# Antibody Fv designs against a bacterial DUF5615 domain-containing protein

Target sequence: MIKFLADENFNNQIVRGILRQNPDIDLVRVQDVNLSGFDDPTVLDWAAKQERIVLTHDVATMITFAYQRIQVGLSMPGLFEVSRRVPVGLAIEEIILIAECSLEGEWEGQVRFLPLR

Starting heavy and light chains, each numbered sequentially: VH: EVQLQESGPSLVKPSQTLSLTCSVTGDTSSLNQLSWIRKFPGNKLEYMGYINVLGSTYYHPSLKSRISITRDTSKNQYYLQLNSVTTEDTATYYCASYIGSVWGAGTTVTVSS VL: DIVLTQSPATLSVTPGDSVSLSCRASQSVNNNLHWYQQKSHESPRLLIKYIDELESGIPSRFSGSGSGTDFTLSINSVETEDFGMYFCQQSTDKPYTFGGGTKLEIK

Co-folded model of the target and the binder:
Amino acid sequence: MIKFLADENFNNQIVRGILRQNPDIDLVRVQDVNLSGFDDPTVLDWAAKQERIVLTHDVATMITFAYQRIQVGLSMPGLFEVSRRVPVGLAIEEIILIAECSLEGEWEGQVRFLPLR
Amino acid sequence: EVQLQESGPSLVKPSQTLSLTCSVTGDTSSLNQLSWIRKFPGNKLEYMGYINVLGSTYYHPSLKSRISITRDTSKNQYYLQLNSVTTEDTATYYCASYIGSVWGAGTTVTVSS
Amino acid sequence: DIVLTQSPATLSVTPGDSVSLSCRASQSVNNNLHWYQQKSHESPRLLIKYIDELESGIPSRFSGSGSGTDFTLSINSVETEDFGMYFCQQSTDKPYTFGGGTKLEIK
């Protein structure tokens, strides 16, 4: 099953809703793994080494650094951006579907915006 | 657990440099970032800046021209320098972890002629 | 800069009362809103992190709530040790900022 790292600013209601509906999903938060206060490149490097897909609301710096990793040939297991305008219930449903239906490595090098079309 | 303790002068003259040390003891493995925060007379708190475990710094824009935050990892010490102080820099200075789970005891610095 | 406005400035209560302290942000702070207590002659102490997560060792009579720009620290059945200053802090946008504080004092 694919694994996630939620960015420090990622909405806690989404995280709690995911784990409530499927407690087997491996999702940790930046603040849960002692990464609070680190810059985006460090968070992305940790996520890559842990084979975790990053969940974020940030359309600017996090995505920019994710593309920079790809550009230089570094591993980037995936990044999903969720707009703050996406309803919490829809975000939960989409992330659970991705977790349950994706193959390992499917999202390598991809930056995607949720919900998927 | 980690403990933090500030040390330095309690009185500094205007135009001089304020230099403070934060000494760190205990288990430092969770100290990703060391922040300097000051409390002015009247209970106003200001976040001055930080240095993280990788040596990256952040400074409050209003202080950027006169502040320096550094560290000596071999001594487990962190340093605050604030140049060209005025009476408005009179405050209690704290070092703290990110999200303030650990704070030093604080050191009160008066800037006076 | 994100301005955090705390109200009331002073709250006078009798031990045993339940109280709510308000913190309002000038723009959304998402999750990154934290609450501190500072008693006379002591350093600040973290009570609540990330809106509603109780810090280890903090009594369960403390709780946090809110979203977006409006946040509340609640103390159920205030004890004599709870009197002091309370500050909210945001770490969403730099510069990180604190509220002006609420003084909780004995009636």

All structures and binding effects below are computed predictions, not laboratory measurements.

## The heavy loops and the light-chain edge

Design 1 makes heavy Q33G and L54V. Heavy Gln33 hydrogen-bonds to the backbone of target Gly37, and heavy Leu54 rests on target Phe38 and Thr42. The pair is expected to weaken binding greatly, so the start remains the incumbent. No reliable pose emerges, perhaps because the smaller residues offer too little surface.

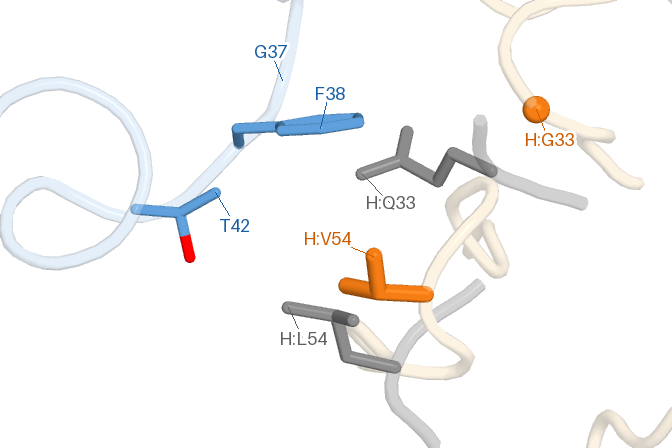
Heavy L54V and Q33G by target Gly37, Phe38 and Thr42, with old side chains gray, new ones orange and target residues blue. In every panel, a dashed line is a polar contact in that particular model; a bond that most other predictions lack is treated as absent in the text.

Design 2 combines heavy N32Y with light T92I. Heavy Asn32 hydrogen-bonds to target Asn34 and touches Phe38; light Thr92 grazes target Asn9. The predicted effect is much weaker binding. The complex cannot be placed confidently, and tyrosine may be too bulky here.

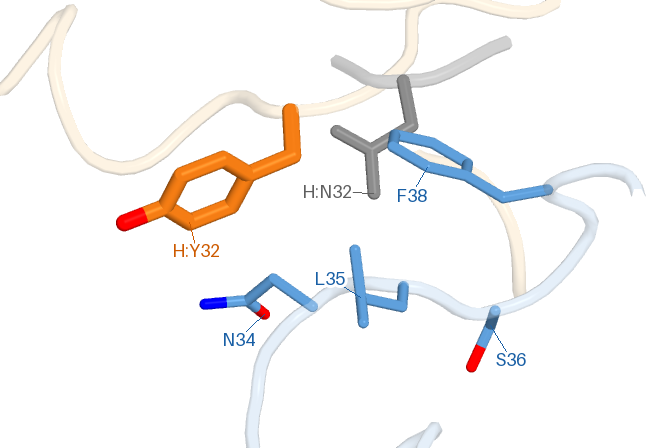
Heavy N32Y by target Asn34, Leu35, Ser36 and Phe38.

Design 3 makes heavy S30N and light N30Q. The serine hardly reaches target Asn34, while the light asparagine hydrogen-bonds to target Asn9's backbone. The prediction is probably tighter than the incumbent, and both substitutions carry forward. Heavy Asn30 now hydrogen-bonds to target Asn34, and light Gln30 lies against target Asn9 and Arg84. Longer polar side chains plausibly span these gaps better.

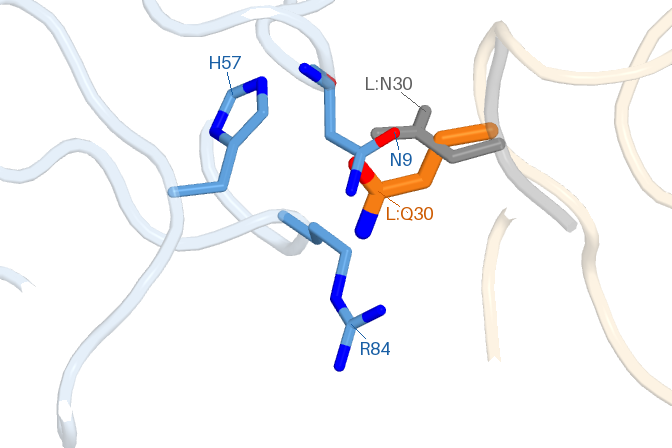
Light N30Q by target Asn9, His57 and Arg84.

Design 4 makes light N32K and T92E, where the asparagine contacts target Asn9 and the threonine only brushes it. This is expected to weaken binding. Light Lys32 gains a salt bridge to target Glu8, but heavy Ser29 and Asn32 lose hydrogen bonds around target Asn34, which may outweigh it.

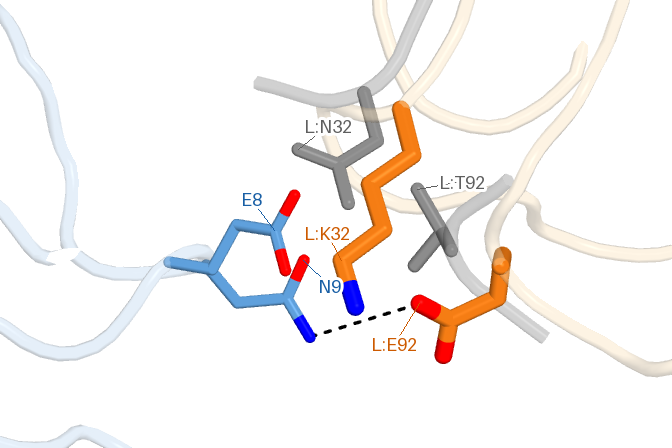
Light N32K and T92E by target Glu8 and Asn9.

## Around target Asn34 and Asn9

Design 5 makes heavy S29G and Y98L. Heavy Ser29's backbone bonds to target Asn34; heavy Tyr98 hydrogen-bonds to target Glu8 and covers Ser36 and Gly37. The modelled effect is a large weakening. Glycine makes no lasting contact, leucine retains only target Ser36, and neighboring hydrogen bonds rearrange. A flat ring may suit this surface better than a branched chain.

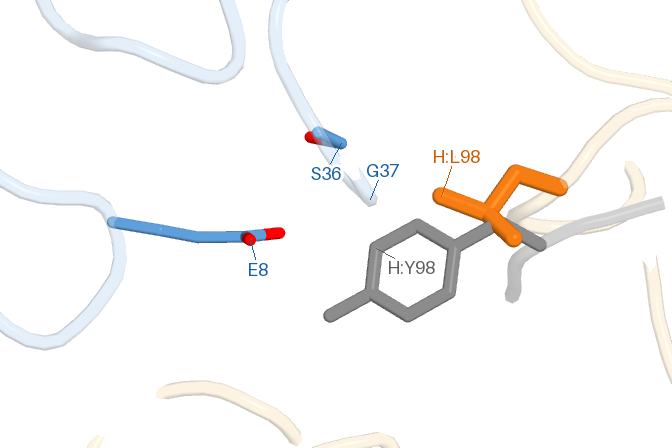
Heavy Y98L by target Glu8, Ser36 and Gly37.

Design 6 pairs the reversion heavy N30S with light N31Q. Heavy Asn30 hydrogen-bonds to target Asn34, and light Asn31 to target Phe10 and Asn12. The prediction flags this as probably looser than the incumbent. Glutamine bonds to the target backbone at Glu8, Phe10 and Asn12, but serine lets go of target Asn34, a plausible source of the loss.

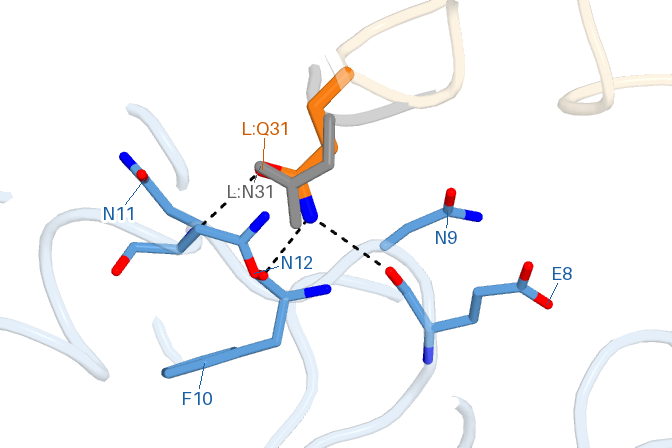
Light N31Q by target Glu8 through Asn12.

Design 7 makes heavy N30S and V53S, replacing residues that touch target Asn34 and Phe38, respectively. Binding is expected to weaken. Both serines scarcely reach their partners. The recurring loss with heavy N30S suggests that asparagine matters, though neither design isolates it.

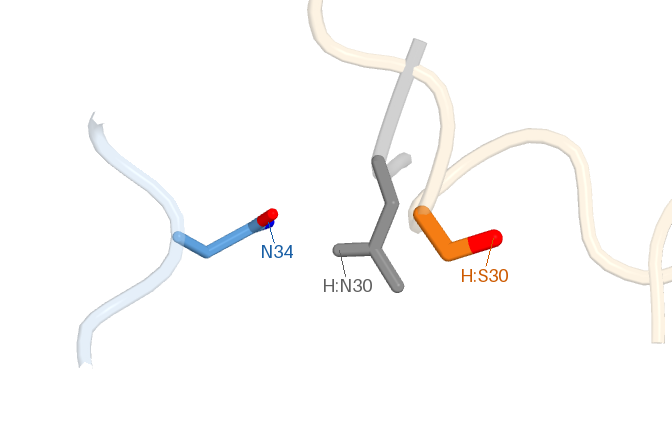
Heavy N30S by target Asn34.

Design 8 makes heavy N32D and light E53L. Heavy Asn32 hydrogen-bonds to target Asn34 and Ser36; light Glu53 forms salt bridges with target Arg16 and Arg29. The computed effect is far weaker binding, with no dependable pose. Aspartate lacks the amide's hydrogen-bond donor and leucine cannot pair with arginine, so either could be responsible.

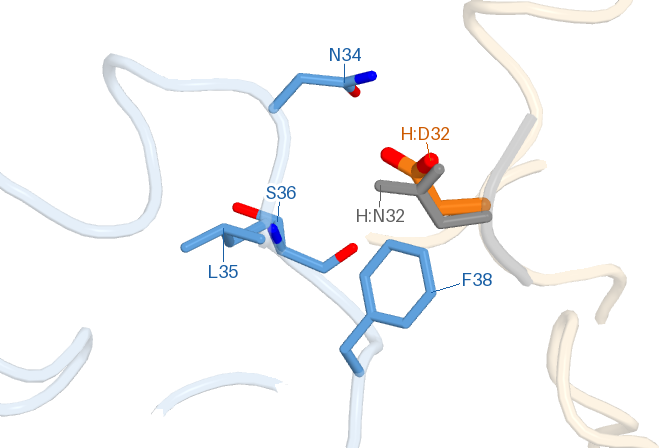
Heavy N32D, laid onto the incumbent's pose, by target Asn34, Leu35, Ser36 and Phe38.

Design 9 makes heavy N52T and light Q30Y. Heavy Asn52 skims target Gly37 and Asp39; light Gln30 contacts target Asn9 and Arg84. Predicted binding is probably indistinguishable from the incumbent, which stays. Threonine still skims target Gly37 and tyrosine leans on target Arg84, suggesting some tolerance at both positions.

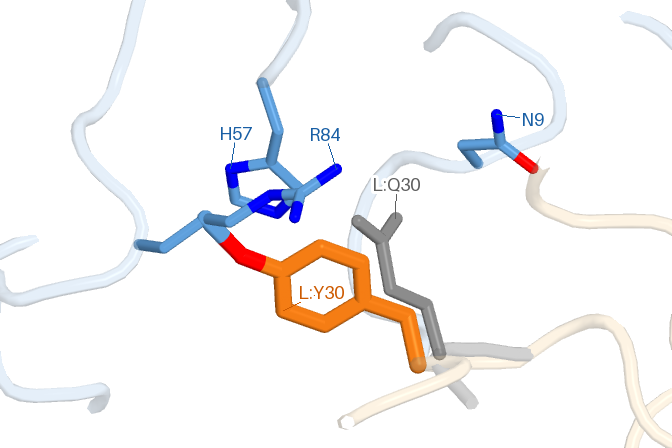
Light Q30Y by target Asn9, His57 and Arg84.

## Aromatic and charged contacts

Design 10 makes light N32Y and Y50W. Light Asn32 touches target Asn9; light Tyr50 hydrogen-bonds to target Glu8 and lies against target Gln31. The pair is expected to weaken binding sharply. No convincing pose results, possibly because the larger side chains crowd each other.

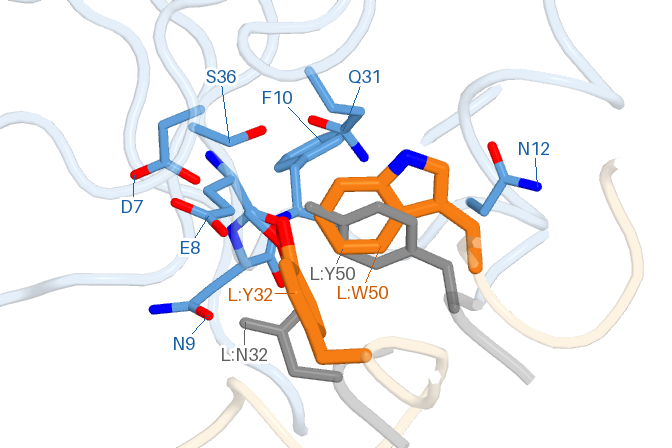
Light Y50W and N32Y by target Glu8, Asn9, Gln31 and their neighbors.

Design 11 makes heavy Y98S and light D52P. The tyrosine covers target Glu8, Ser36 and Gly37, and the aspartate pairs with target Arg16. The predicted effect is a large loss of binding. The pose is uncertain, but removing both a ring and a salt bridge could explain it, and proline may distort the loop.

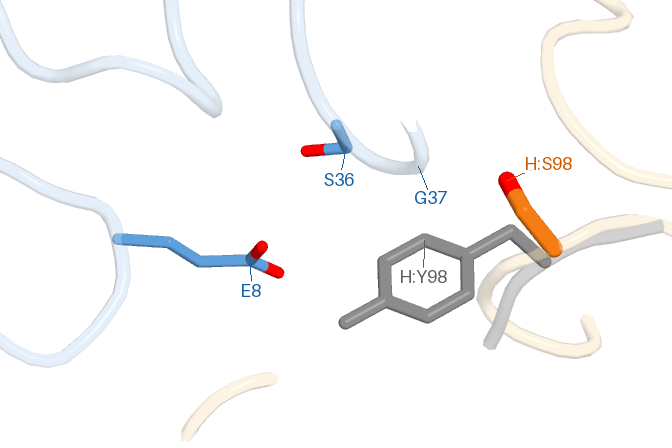
Heavy Y98S, laid onto the incumbent's pose, by target Glu8, Ser36 and Gly37.

Design 12 makes heavy N32E and Y98W, replacing hydrogen-bond partners of target Asn34 and Glu8, respectively. The prediction flags it as probably far looser than the incumbent. New contacts cannot be assigned reliably; both replacements may be too large for the space beside target Ser36.

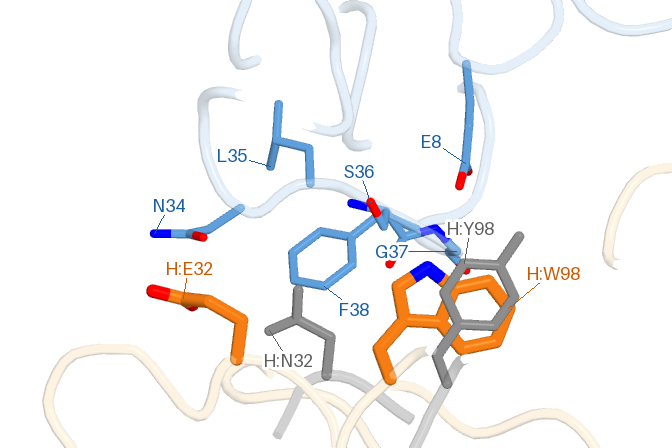
Heavy N32E and Y98W by target Glu8 and Asn34 through Phe38.

Design 13 makes heavy S29E and light Y50R. The serine's backbone bonds to target Asn34, and the tyrosine meets target Glu8 and Gln31. Binding is expected to weaken greatly, and no trustworthy pose appears. Arginine could in principle pair with target Glu8, but may not replace the ring's packing.

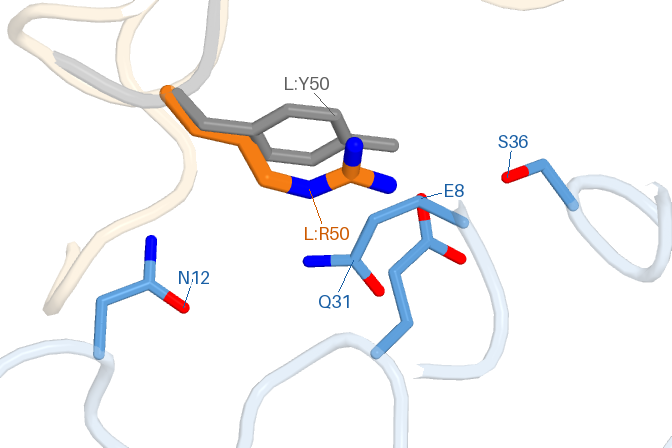
Light Y50R, laid onto the incumbent's pose, by target Glu8, Asn12, Gln31 and Ser36.

Design 14 makes heavy S56R and light D52W. The serine grazes target Asp39, while the aspartate pairs with target Arg16. The modelled effect is much weaker binding, although arginine engages target Asp39 and Thr42 and tryptophan covers target Asn12, Gln13 and Arg16. Neither light position 52 nor 53 now forms a salt bridge with target Arg16, a loss the new contacts apparently cannot repay.

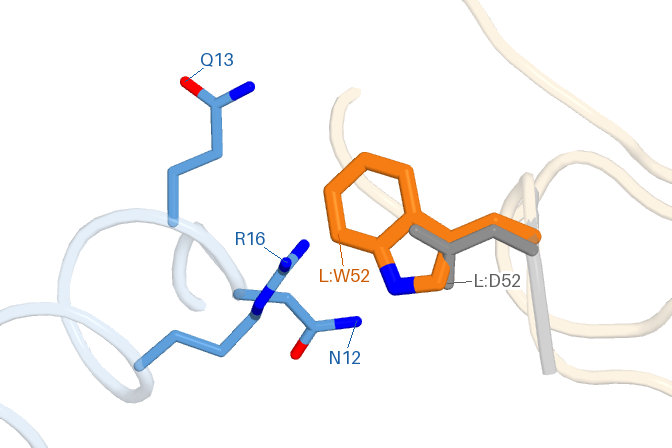
Light D52W by target Asn12, Gln13 and Arg16.

## From target Phe38 to Glu8

Design 15 makes heavy Q33L and L54F. The glutamine touches target Gly37, and the original leucine touches target Phe38 and Thr42. The prediction is probably much looser than the incumbent. Heavy Leu33 keeps its contact, but heavy Phe54 retains only target Thr42. Lost packing against target Phe38, or the lost polar amide, may be the cost.

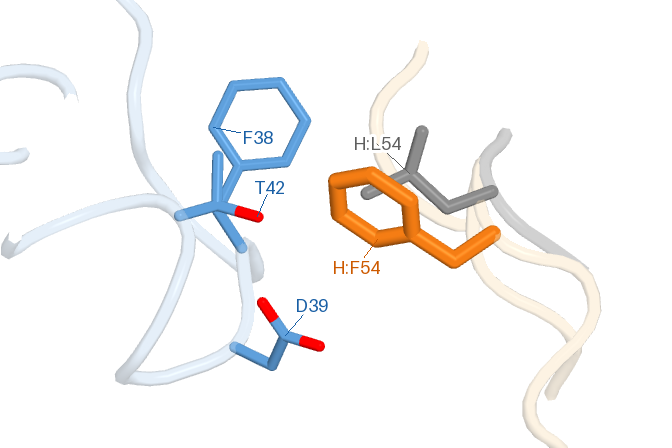
Heavy L54F by target Phe38, Asp39 and Thr42.

Design 16 makes heavy N32M and Y98S. The asparagine bonds to target Asn34 and Ser36, and the tyrosine spans target Glu8, Ser36 and Gly37. This is expected to weaken binding severely. The pose is unresolved, plausibly because amide bonding and ring packing disappear together.

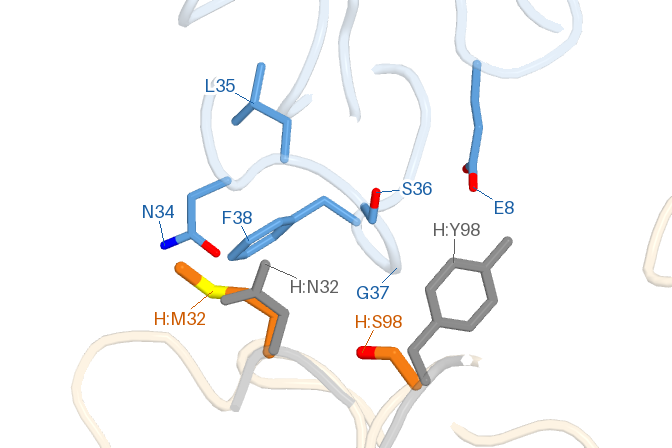
Heavy N32M and Y98S, laid onto the incumbent's pose, by target Glu8 and Asn34 through Phe38.

Design 17 joins light N31Q and N32K. Light Asn31 lies along target Asn9 through Asn12, and light Asn32 touches target Asn9. The predicted effect is stronger binding, making this the incumbent. Glutamine hydrogen-bonds to target Asn9 and Asn12, while lysine forms a salt bridge with target Glu8. Unlike in designs 4 and 6, the heavy-chain hydrogen bonds survive, which may explain why the same substitutions fare better together.

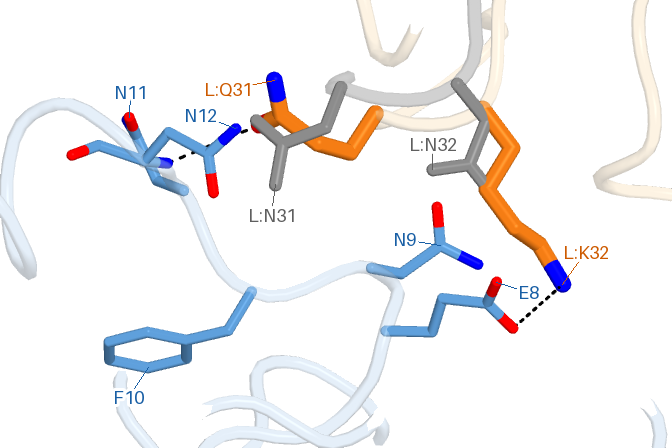
Light N31Q and N32K by target Glu8 through Asn12.

Design 18 makes heavy Y98F and light T92E. The tyrosine hydrogen-bonds to target Glu8, and the threonine brushes target Asn9. The prediction flags it as probably tighter than the incumbent, and both substitutions stay. Phenylalanine still covers target Ser36 and Gly37, and glutamate hydrogen-bonds to target Asn9. The hydroxyl may be dispensable now that light Lys32 pairs with target Glu8. The hydrogen bonds lost in design 4 go again, perhaps offset by heavy Gln33 and Asn52 settling against target Phe38.

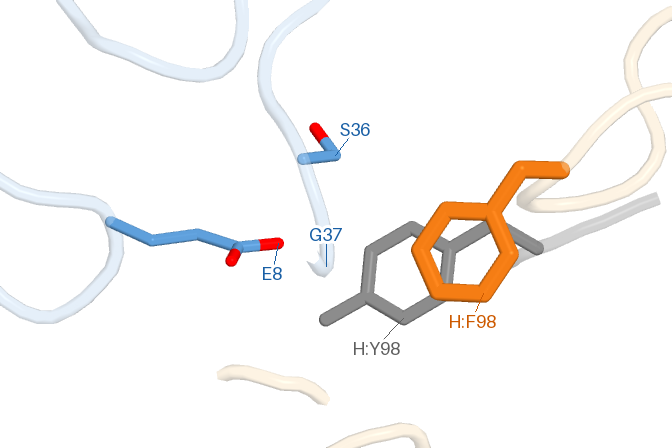
Heavy Y98F by target Glu8, Ser36 and Gly37.

## The whole interface

Design 18 is the best overall, with a confidently modelled interface and far better predicted binding than the start. It carries heavy S30N and Y98F with light N30Q, N31Q, N32K and T92E.

Final sequences: VH: EVQLQESGPSLVKPSQTLSLTCSVTGDTSNLNQLSWIRKFPGNKLEYMGYINVLGSTYYHPSLKSRISITRDTSKNQYYLQLNSVTTEDTATYYCASFIGSVWGAGTTVTVSS VL: DIVLTQSPATLSVTPGDSVSLSCRASQSVQQKLHWYQQKSHESPRLLIKYIDELESGIPSRFSGSGSGTDFTLSINSVETEDFGMYFCQQSEDKPYTFGGGTKLEIK

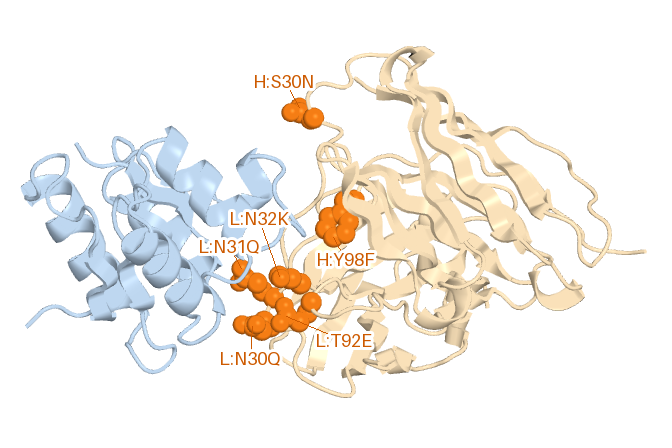
The final complex, target pale blue and binder pale orange, with side chains that differ from the start as orange spheres.

Because the substitutions come in pairs, individual preferences are inferences. On the heavy chain, the predictions favor asparagines at 30 and 32 facing target Asn34, a phenylalanine-sized ring at 98 over target Ser36 and Gly37, and heavy Gln33, Val53 and Leu54 around target Phe38.

On the light chain, they favor Gln31 along the target backbone, Lys32 and Tyr50 at target Glu8, and acids at 52 and 53 facing the patch of target Arg16 and Arg29. In that setting, light Glu92 suits target Asn9. Light position 30 and heavy position 52 appear more permissive.

The predictions disfavor tryptophans at these contacts, removing the central rings, replacing heavy Asn32, shrinking the side chains around target Phe38, and trading the light-chain salt bridges for hydrophobic bulk.